A binder to this site on the antibiotic biosynthesis monooxygenase from Leifsonia sp. LS1 has to satisfy two kinds of chemistry at once. Helices and a neighbouring strand present hydrophobic side chains that favor burial, interspersed with acidic and amide groups that need water or polar partners. The starting binder was a nanobody that reached this surface with all three of its binding loops (CDRs).

Target sequence: MTMSTTLIATFTARAGEGATVARLIATYADVVRSEPGNERFEPFTDAEDDHRFVVVESYRDDDAFAAHLEARANADFNTELLHHIVEPASVLQFLHPAGA

Starting nanobody: QVQLQESGGGLVQPGGSLRLSCAASGLIDTIIYMGWFRQAPGKEREFVAMILVGIGKTDYADSVKGRFTISRDNGKNTVYLQMDSLKPEDTAVYYCAALFPGSPAPRSPEEYSSWGQGTQVTVSS

Predicted starting complex, target first:
Amino acid sequence: MTMSTTLIATFTARAGEGATVARLIATYADVVRSEPGNERFEPFTDAEDDHRFVVVESYRDDDAFAAHLEARANADFNTELLHHIVEPASVLQFLHPAGA
Amino acid sequence: QVQLQESGGGLVQPGGSLRLSCAASGLIDTIIYMGWFRQAPGKEREFVAMILVGIGKTDYADSVKGRFTISRDNGKNTVYLQMDSLKPEDTAVYYCAALFPGSPAPRSPEEYSSWGQGTQVTVSS
Repeated sequence: MTMSTTLIATFTARAGEGATVARLIATYADVVRSEPGNERFEPFTDAEDDHRFVVVESYRDDDAFAAHLEARANADFNTELLHHIVEPASVLQFLHPAGA
Repeated sequence: QVQLQESGGGLVQPGGSLRLSCAASGLIDTIIYMGWFRQAPGKEREFVAMILVGIGKTDYADSVKGRFTISRDNGKNTVYLQMDSLKPEDTAVYYCAALFPGSPAPRSPEEYSSWGQGTQVTVSS
């Protein structure tokens, strides 16, 4: 029995590049959602700062997440994204369901 | 950036064991994989083992599978390589490396942007 892999990814657009990052992530989200193992890929911005992005992600299992990380589309997206964000890469936080 | 510091190398007899450590500091929350590579004299740097940070999925080169074990402490700052049943052909400088973001070739040393200084492992014979 395998558990879904759930995480949030965060990154901050460079000043004045919020709309650019929003377009990049929206286009990429369509690609990720087409992955056989993806269950959820939903980008958001902080309600008080439209340059701060949070993406809620879920994958069928750890193998599906690893396949996502190794996909050509992931590499292409990150190559472009890194030109427009302040962090050297997305910051990831892995999550477990709260409760027993 | 990310800084990596290896330790634990040394001289050991064939059949012996060593445990390497790699301590990471800096922007460690961006790391996707941490791994170990090795380079013997006159050879190219080759993949040994890696761990996908956050979920703990591991991968090993065929030549070390069953003899080496990669692990990570709960704090996510230190990765270990337990090397058992060591052979003369394991003699090399061992390097710790960190990969961010993800990559289609996570076993390739060319994909890794952060490297430690290396620690020498010598298996006597």

Residues are numbered sequentially along each chain, not by an antibody scheme. All structures were computed, and every outcome was inferred from them without any measurement. Each trial was made on, and compared with, the incumbent, the best design up to that point.

## Trial 1: G54D + I55V

In the binder's CDR2, Gly54 grazed target Phe94, while Ile55 packed against target Asp62 and Phe94. With both replaced, predicted affinity was lower. Asp54 lay against Phe94 and Val55 added target Phe65, but binder Tyr33 lost its hydrogen bond to target Glu70. A carboxylate beside an aromatic ring may have been costly to desolvate, although neither edit was tested alone.

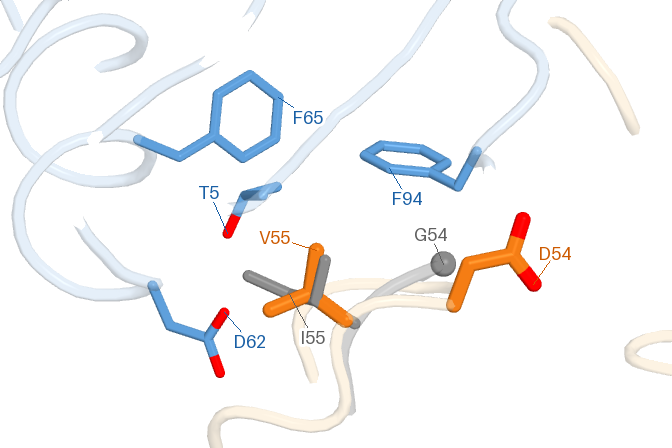
I55V and G54D near target Asp62, Phe65 and Phe94, with old side chains in gray, new ones in orange and target residues in blue. Only one of the repeated predictions is pictured each time, with dashes for its possible hydrogen bonds; the text follows the consensus of the predictions, so the two can differ.

## Trial 2: V53A

Binder Val53, also in CDR2, made only glancing contact with target Phe94. Shortening it left the ranking about the same. Alanine kept that slight contact, suggesting that the branched side chain contributed little.

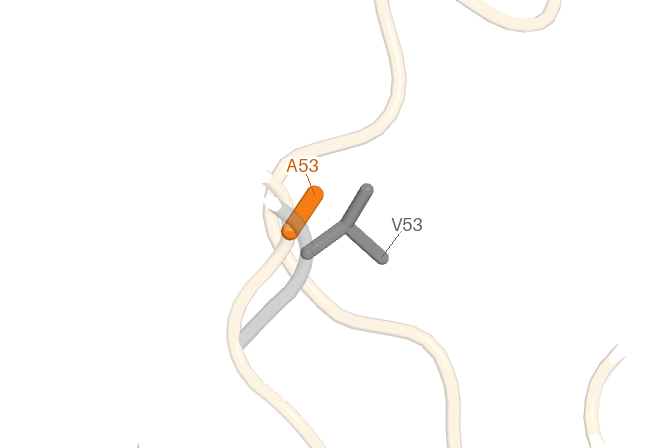
V53A, with no target residue close enough to be drawn.

## Trial 3: I55M + K57Y + G102Q

Binder Ile55 rested on target Asp62 and Phe94, and Lys57 lay against target Ala66 and formed a salt bridge with Asp63. Gly102, in CDR3, brushed target Leu69 and Asn74. The variant was strongly disfavored by the calculation. It could not be placed reliably on the target. Losing the lysine's charge or crowding position 102 were plausible causes, but could not be separated.

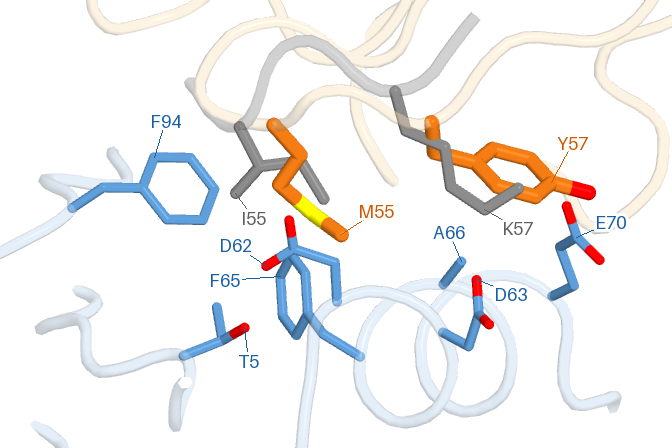
I55M and K57Y near target Asp62, Asp63, Phe65, Ala66 and Phe94.

## Trial 4: I32L + I55R + P104L

These edits spanned all three loops, where binder Ile32 contacted target Leu69 and Leu92, Ile55 contacted Asp62 and Phe94, and Pro104 contacted Ala75. The result was expected to be a far weaker binder. No dependable complex emerged, so no contacts could explain it. Altered hydrophobic shape, a bulky charge and the loss of proline's backbone restraint all remained possibilities.

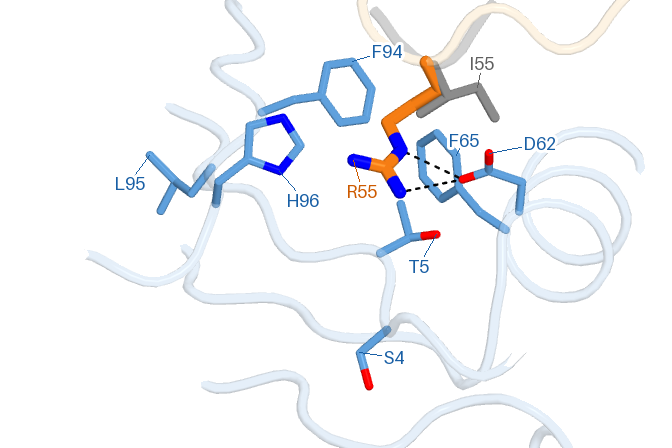
I55R near target Thr5, Asp62, Phe65 and Phe94.

## Trial 5: L27V + I55H

Binder Leu27, in CDR1, sat against target Pro88, and Ile55 against Asp62 and Phe94. Predicted affinity was essentially unchanged. Val27 drew back from Pro88, while His55 exchanged Phe94 for target Met3 and Thr5. Its side chain hydrogen-bonded to the backbone of target Ser4, and its own backbone to Asp62. Gains and losses may have cancelled.

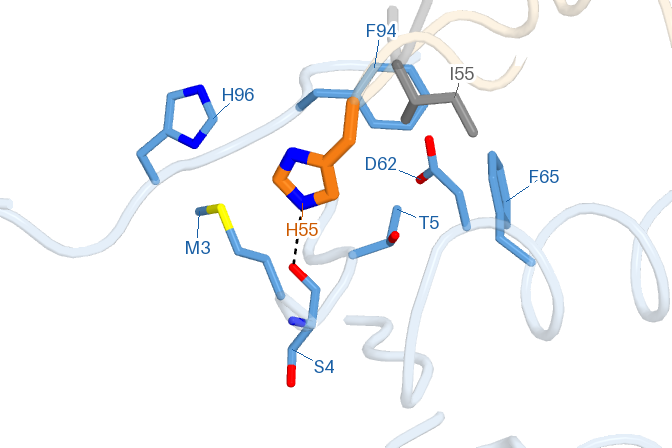
I55H near target Met3, Ser4, Thr5, Asp62 and Phe94.

## Trial 6: L52F + F100M

Binder Leu52 lay across the helical target residues Phe65, Ala66 and Leu69, and Phe100 rested on target Ala89. The pair of edits was predicted to diminish binding. Met100 retained Ala89, but Phe52 lost Phe65, and binder Tyr33 no longer bonded to target Glu70. A rigid ring may have fitted the helix less well than leucine, though the methionine could also have contributed.

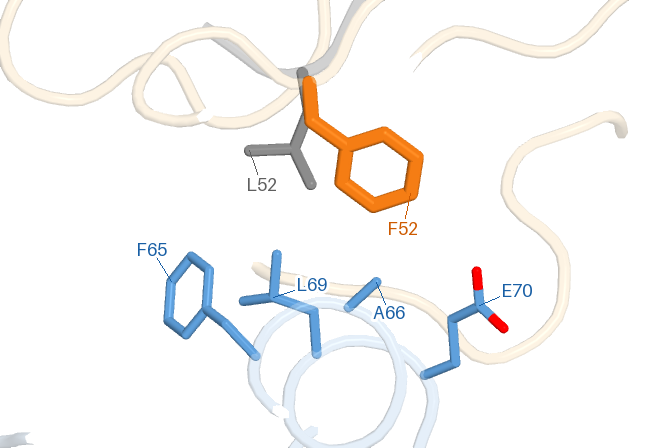
L52F near target Phe65, Ala66, Leu69 and Glu70.

## Trial 7: P101L

Pro101, in the binder's CDR3, packed against target Asn78. Substituting leucine was predicted to boost binding, and the variant became the incumbent. Leu101 kept Asn78 and also reached target Leu82, probably burying hydrophobic surface that the compact proline ring could not cover. The gain came despite the loss of the bond from binder Tyr33 to target Glu70.

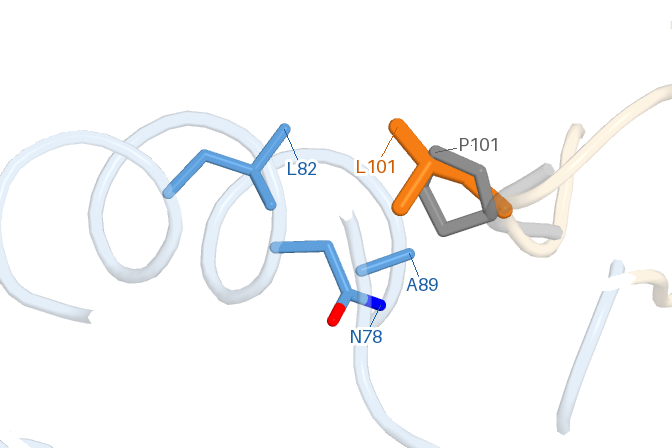
P101L near target Asn78, Leu82 and Ala89.

## Trial 8: D29N + G56S + S103A

Binder Asp29 skimmed target Val91 and Leu92, Gly56 had no consistent partner, and Ser103 made a backbone-to-backbone hydrogen bond with target Leu69. This combination ranked lower. All three positions kept their former relationship to the target, including that bond, so the contacts did not explain the decline.

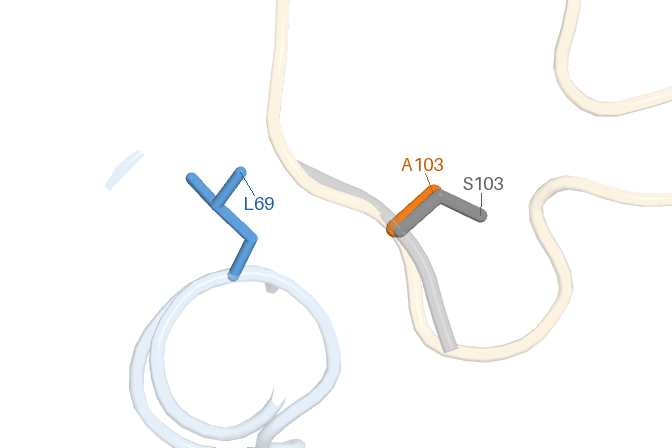
S103A beside target Leu69.

## Trial 9: D29N + G56S

Two of those edits were repeated, at binder Asp29, near target Val91 and Leu92, and at the unengaged Gly56. The calculation neither favored nor disfavored the pair, and the contacts were unchanged. This implicated S103A in the previous decline. Serine's hydroxyl may have helped to shape CDR3, a role that alanine could not fill.

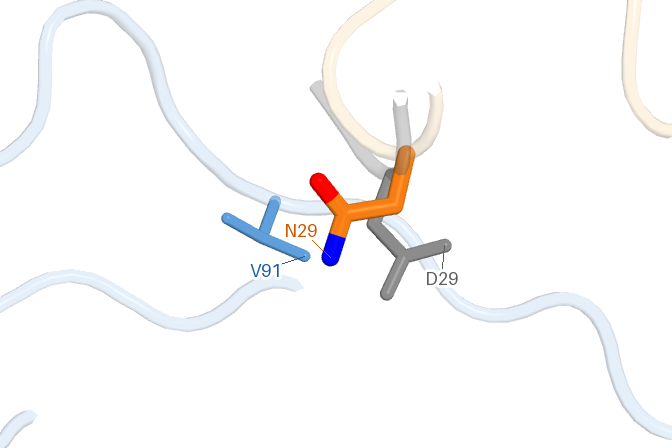
D29N beside target Val91.

## Trial 10: V53A

Binder Val53, still at the margin of target Phe94, was trimmed again, now with Leu101 present. Predicted affinity stayed about level. Ala53 touched the ring just as lightly, again implying little dependence on this side chain.

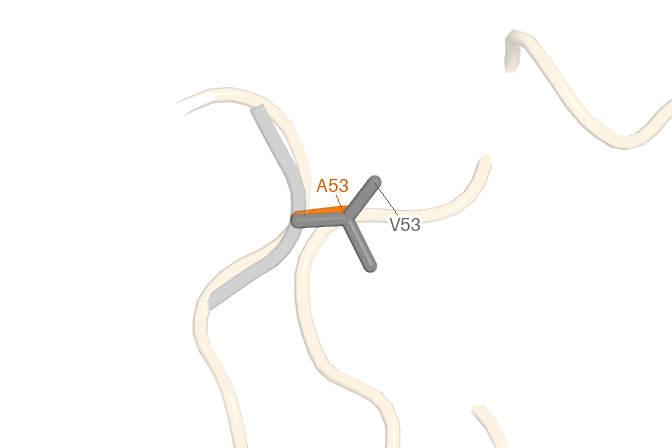
V53A, with no target residue near enough to appear.

## Trial 11: G102I

Binder Gly102 lay in light contact with target Leu69 and Asn74. With isoleucine there, predicted affinity was far lower, and no reliable binding arrangement was found. The glutamine variant in trial 3 had behaved similarly. The loop probably needed either the minimal size of glycine or a backbone conformation that other residues adopt poorly.

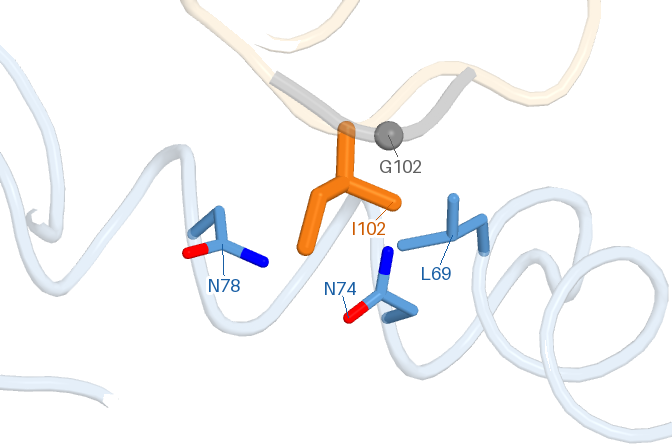
G102I near target Leu69, Asn74 and Asn78.

## Trial 12: I55G + G56S + F100Y

In the incumbent, binder Ile55 packed on target Asp62, Phe65 and Phe94, Gly56 had no steady contact, and Phe100 grazed target Ala89. The three edits were favored by the calculation and carried forward. Gly55 gave up most of its contact, but the backbone of Ser56 hydrogen-bonded to Asp62, while Tyr100 still only grazed Ala89. Binder Asp29 gained a backbone-to-backbone bond with target Leu92, and Tyr33 regained its bond to Glu70, although Ile32 and Leu52 lost some packing. Since G56S had made no such bond earlier, glycine at 55 may have let the loop settle differently, but no edit could be credited alone.

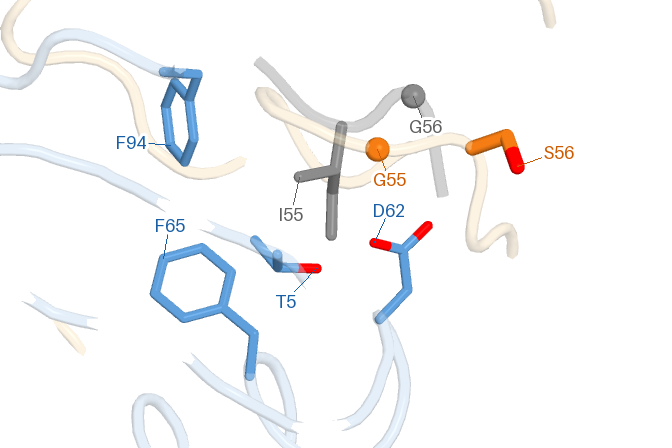
I55G and G56S near target Thr5, Asp62, Phe65 and Phe94.

## Trial 13: I32V + L99M

Binder Ile32 rested on target Leu69, whereas Leu99 made no regular contact with the target. The variant was expected to be a stronger binder and became the incumbent. Val32 kept Leu69, and Met99 remained unengaged. Nearby, the backbone of binder Leu101 gained hydrogen bonds to target Asn74 and Asn78, and Pro104 packed against Ala75. One or both edits may have acted indirectly, by seating CDR3 more closely.

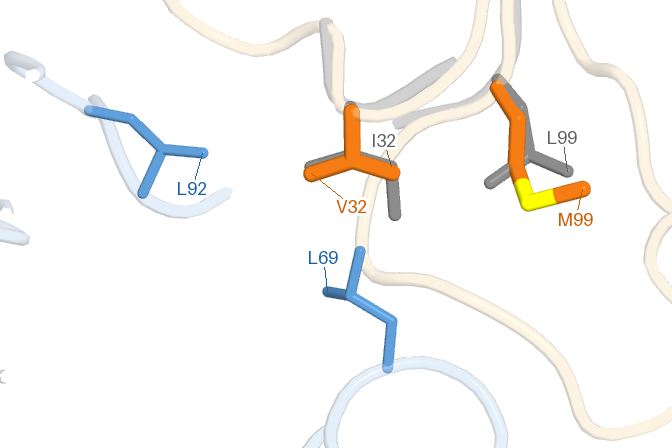
I32V and L99M, with target Leu69 and Leu92.

## Trial 14: S103N + P106L

Binder Ser103 bonded through its backbone to target Leu69, and Pro106 lay against target Glu70. Replacing both was predicted to diminish binding greatly. Those contacts survived, but binder Leu101 lost its bond to target Asn78, and Pro104 left Ala75. Either edit could have disturbed the shape of CDR3.

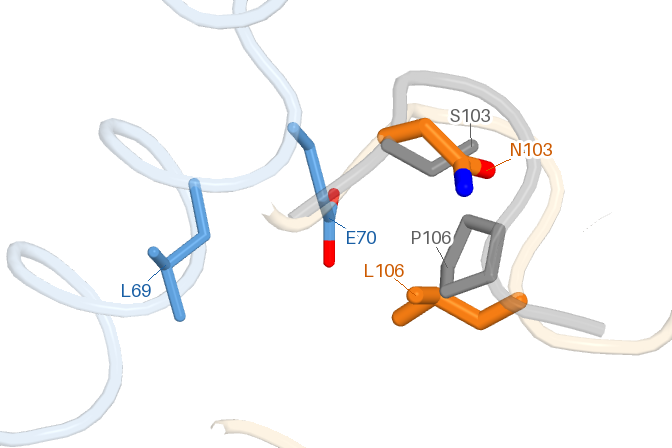
S103N and P106L near target Leu69 and Glu70.

## Trial 15: D29M

Binder Asp29 was hydrogen-bonded to target Leu92, backbone to backbone. The methionine variant ranked about equally and was not retained. It preserved the bond and added packing on target Val91 and Gln93, suggesting that the backbone mattered more here than the side chain.

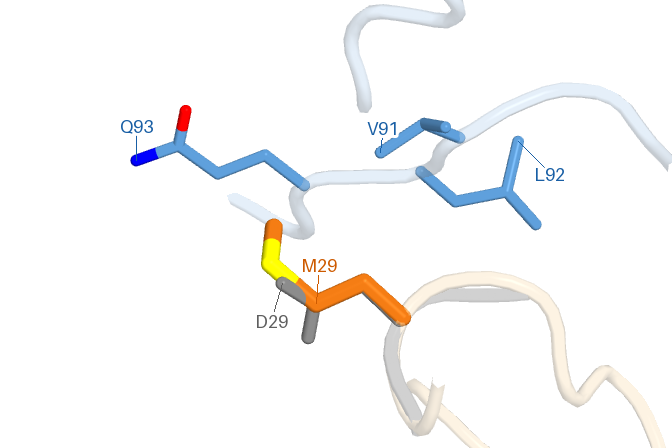
D29M near target Val91, Leu92 and Gln93.

## Trial 16: S103L

Binder Ser103, the backbone partner of target Leu69, was now changed alone. The leucine variant ranked far lower. The hydrogen bond gave way to a faint contact, and binder Leu101 lost its packing on target Ala89. Bulk may have displaced the loop, but since alanine was also disfavored, serine's small size and hydroxyl probably both mattered.

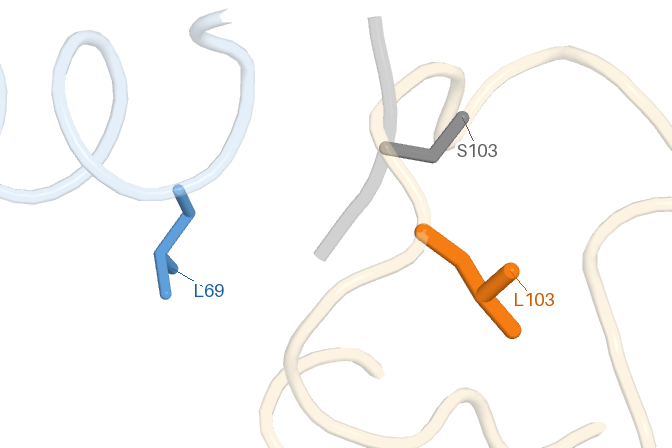
S103L beside target Leu69.

## The resulting design

The best design came from trial 13 and carried I32V + I55G + G56S + L99M + F100Y + P101L. It ranked far higher than the starting nanobody, and its interface was predicted with confidence.

Final sequence: QVQLQESGGGLVQPGGSLRLSCAASGLIDTIVYMGWFRQAPGKEREFVAMILVGGSKTDYADSVKGRFTISRDNGKNTVYLQMDSLKPEDTAVYYCAAMYLGSPAPRSPEEYSSWGQGTQVTVSS

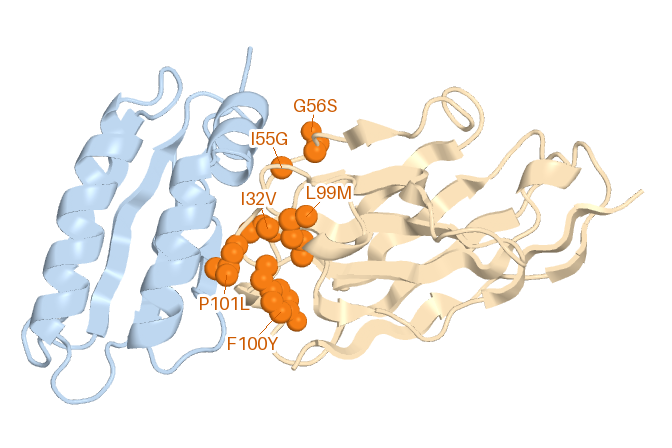
The final complex, with the target in pale blue, the binder in pale orange and side chains that differ from the start as orange spheres.

The predictions favored a CDR3 fitted closely to the target's helices. Binder position 101 preferred leucine to proline, reaching target Leu82 while its backbone bonded to Asn74 and Asn78. Position 102 favored glycine, and 103 favored serine, with its backbone bonded to target Leu69. Prolines 104 and 106 covered target Ala75 and Glu70, and were replaced only in disfavored combinations.

Elsewhere, the favored design placed aliphatic binder residues Val32 and Leu52 against target Leu69 and Phe65. It met the target's acids with the Ser56 backbone at Asp62, the positive Lys57 at Asp63 and Tyr33 at Glu70, while the backbone at binder position 29 paired with target Leu92. Side chains at 29 and 53 tolerated the changes tried, and 55 needed no large hydrophobic group. The calculations argued most clearly against bulk at 102 and replacement of Ser103, and more tentatively against an acid at 54, an aromatic ring at 52 or removal of the charge at 57.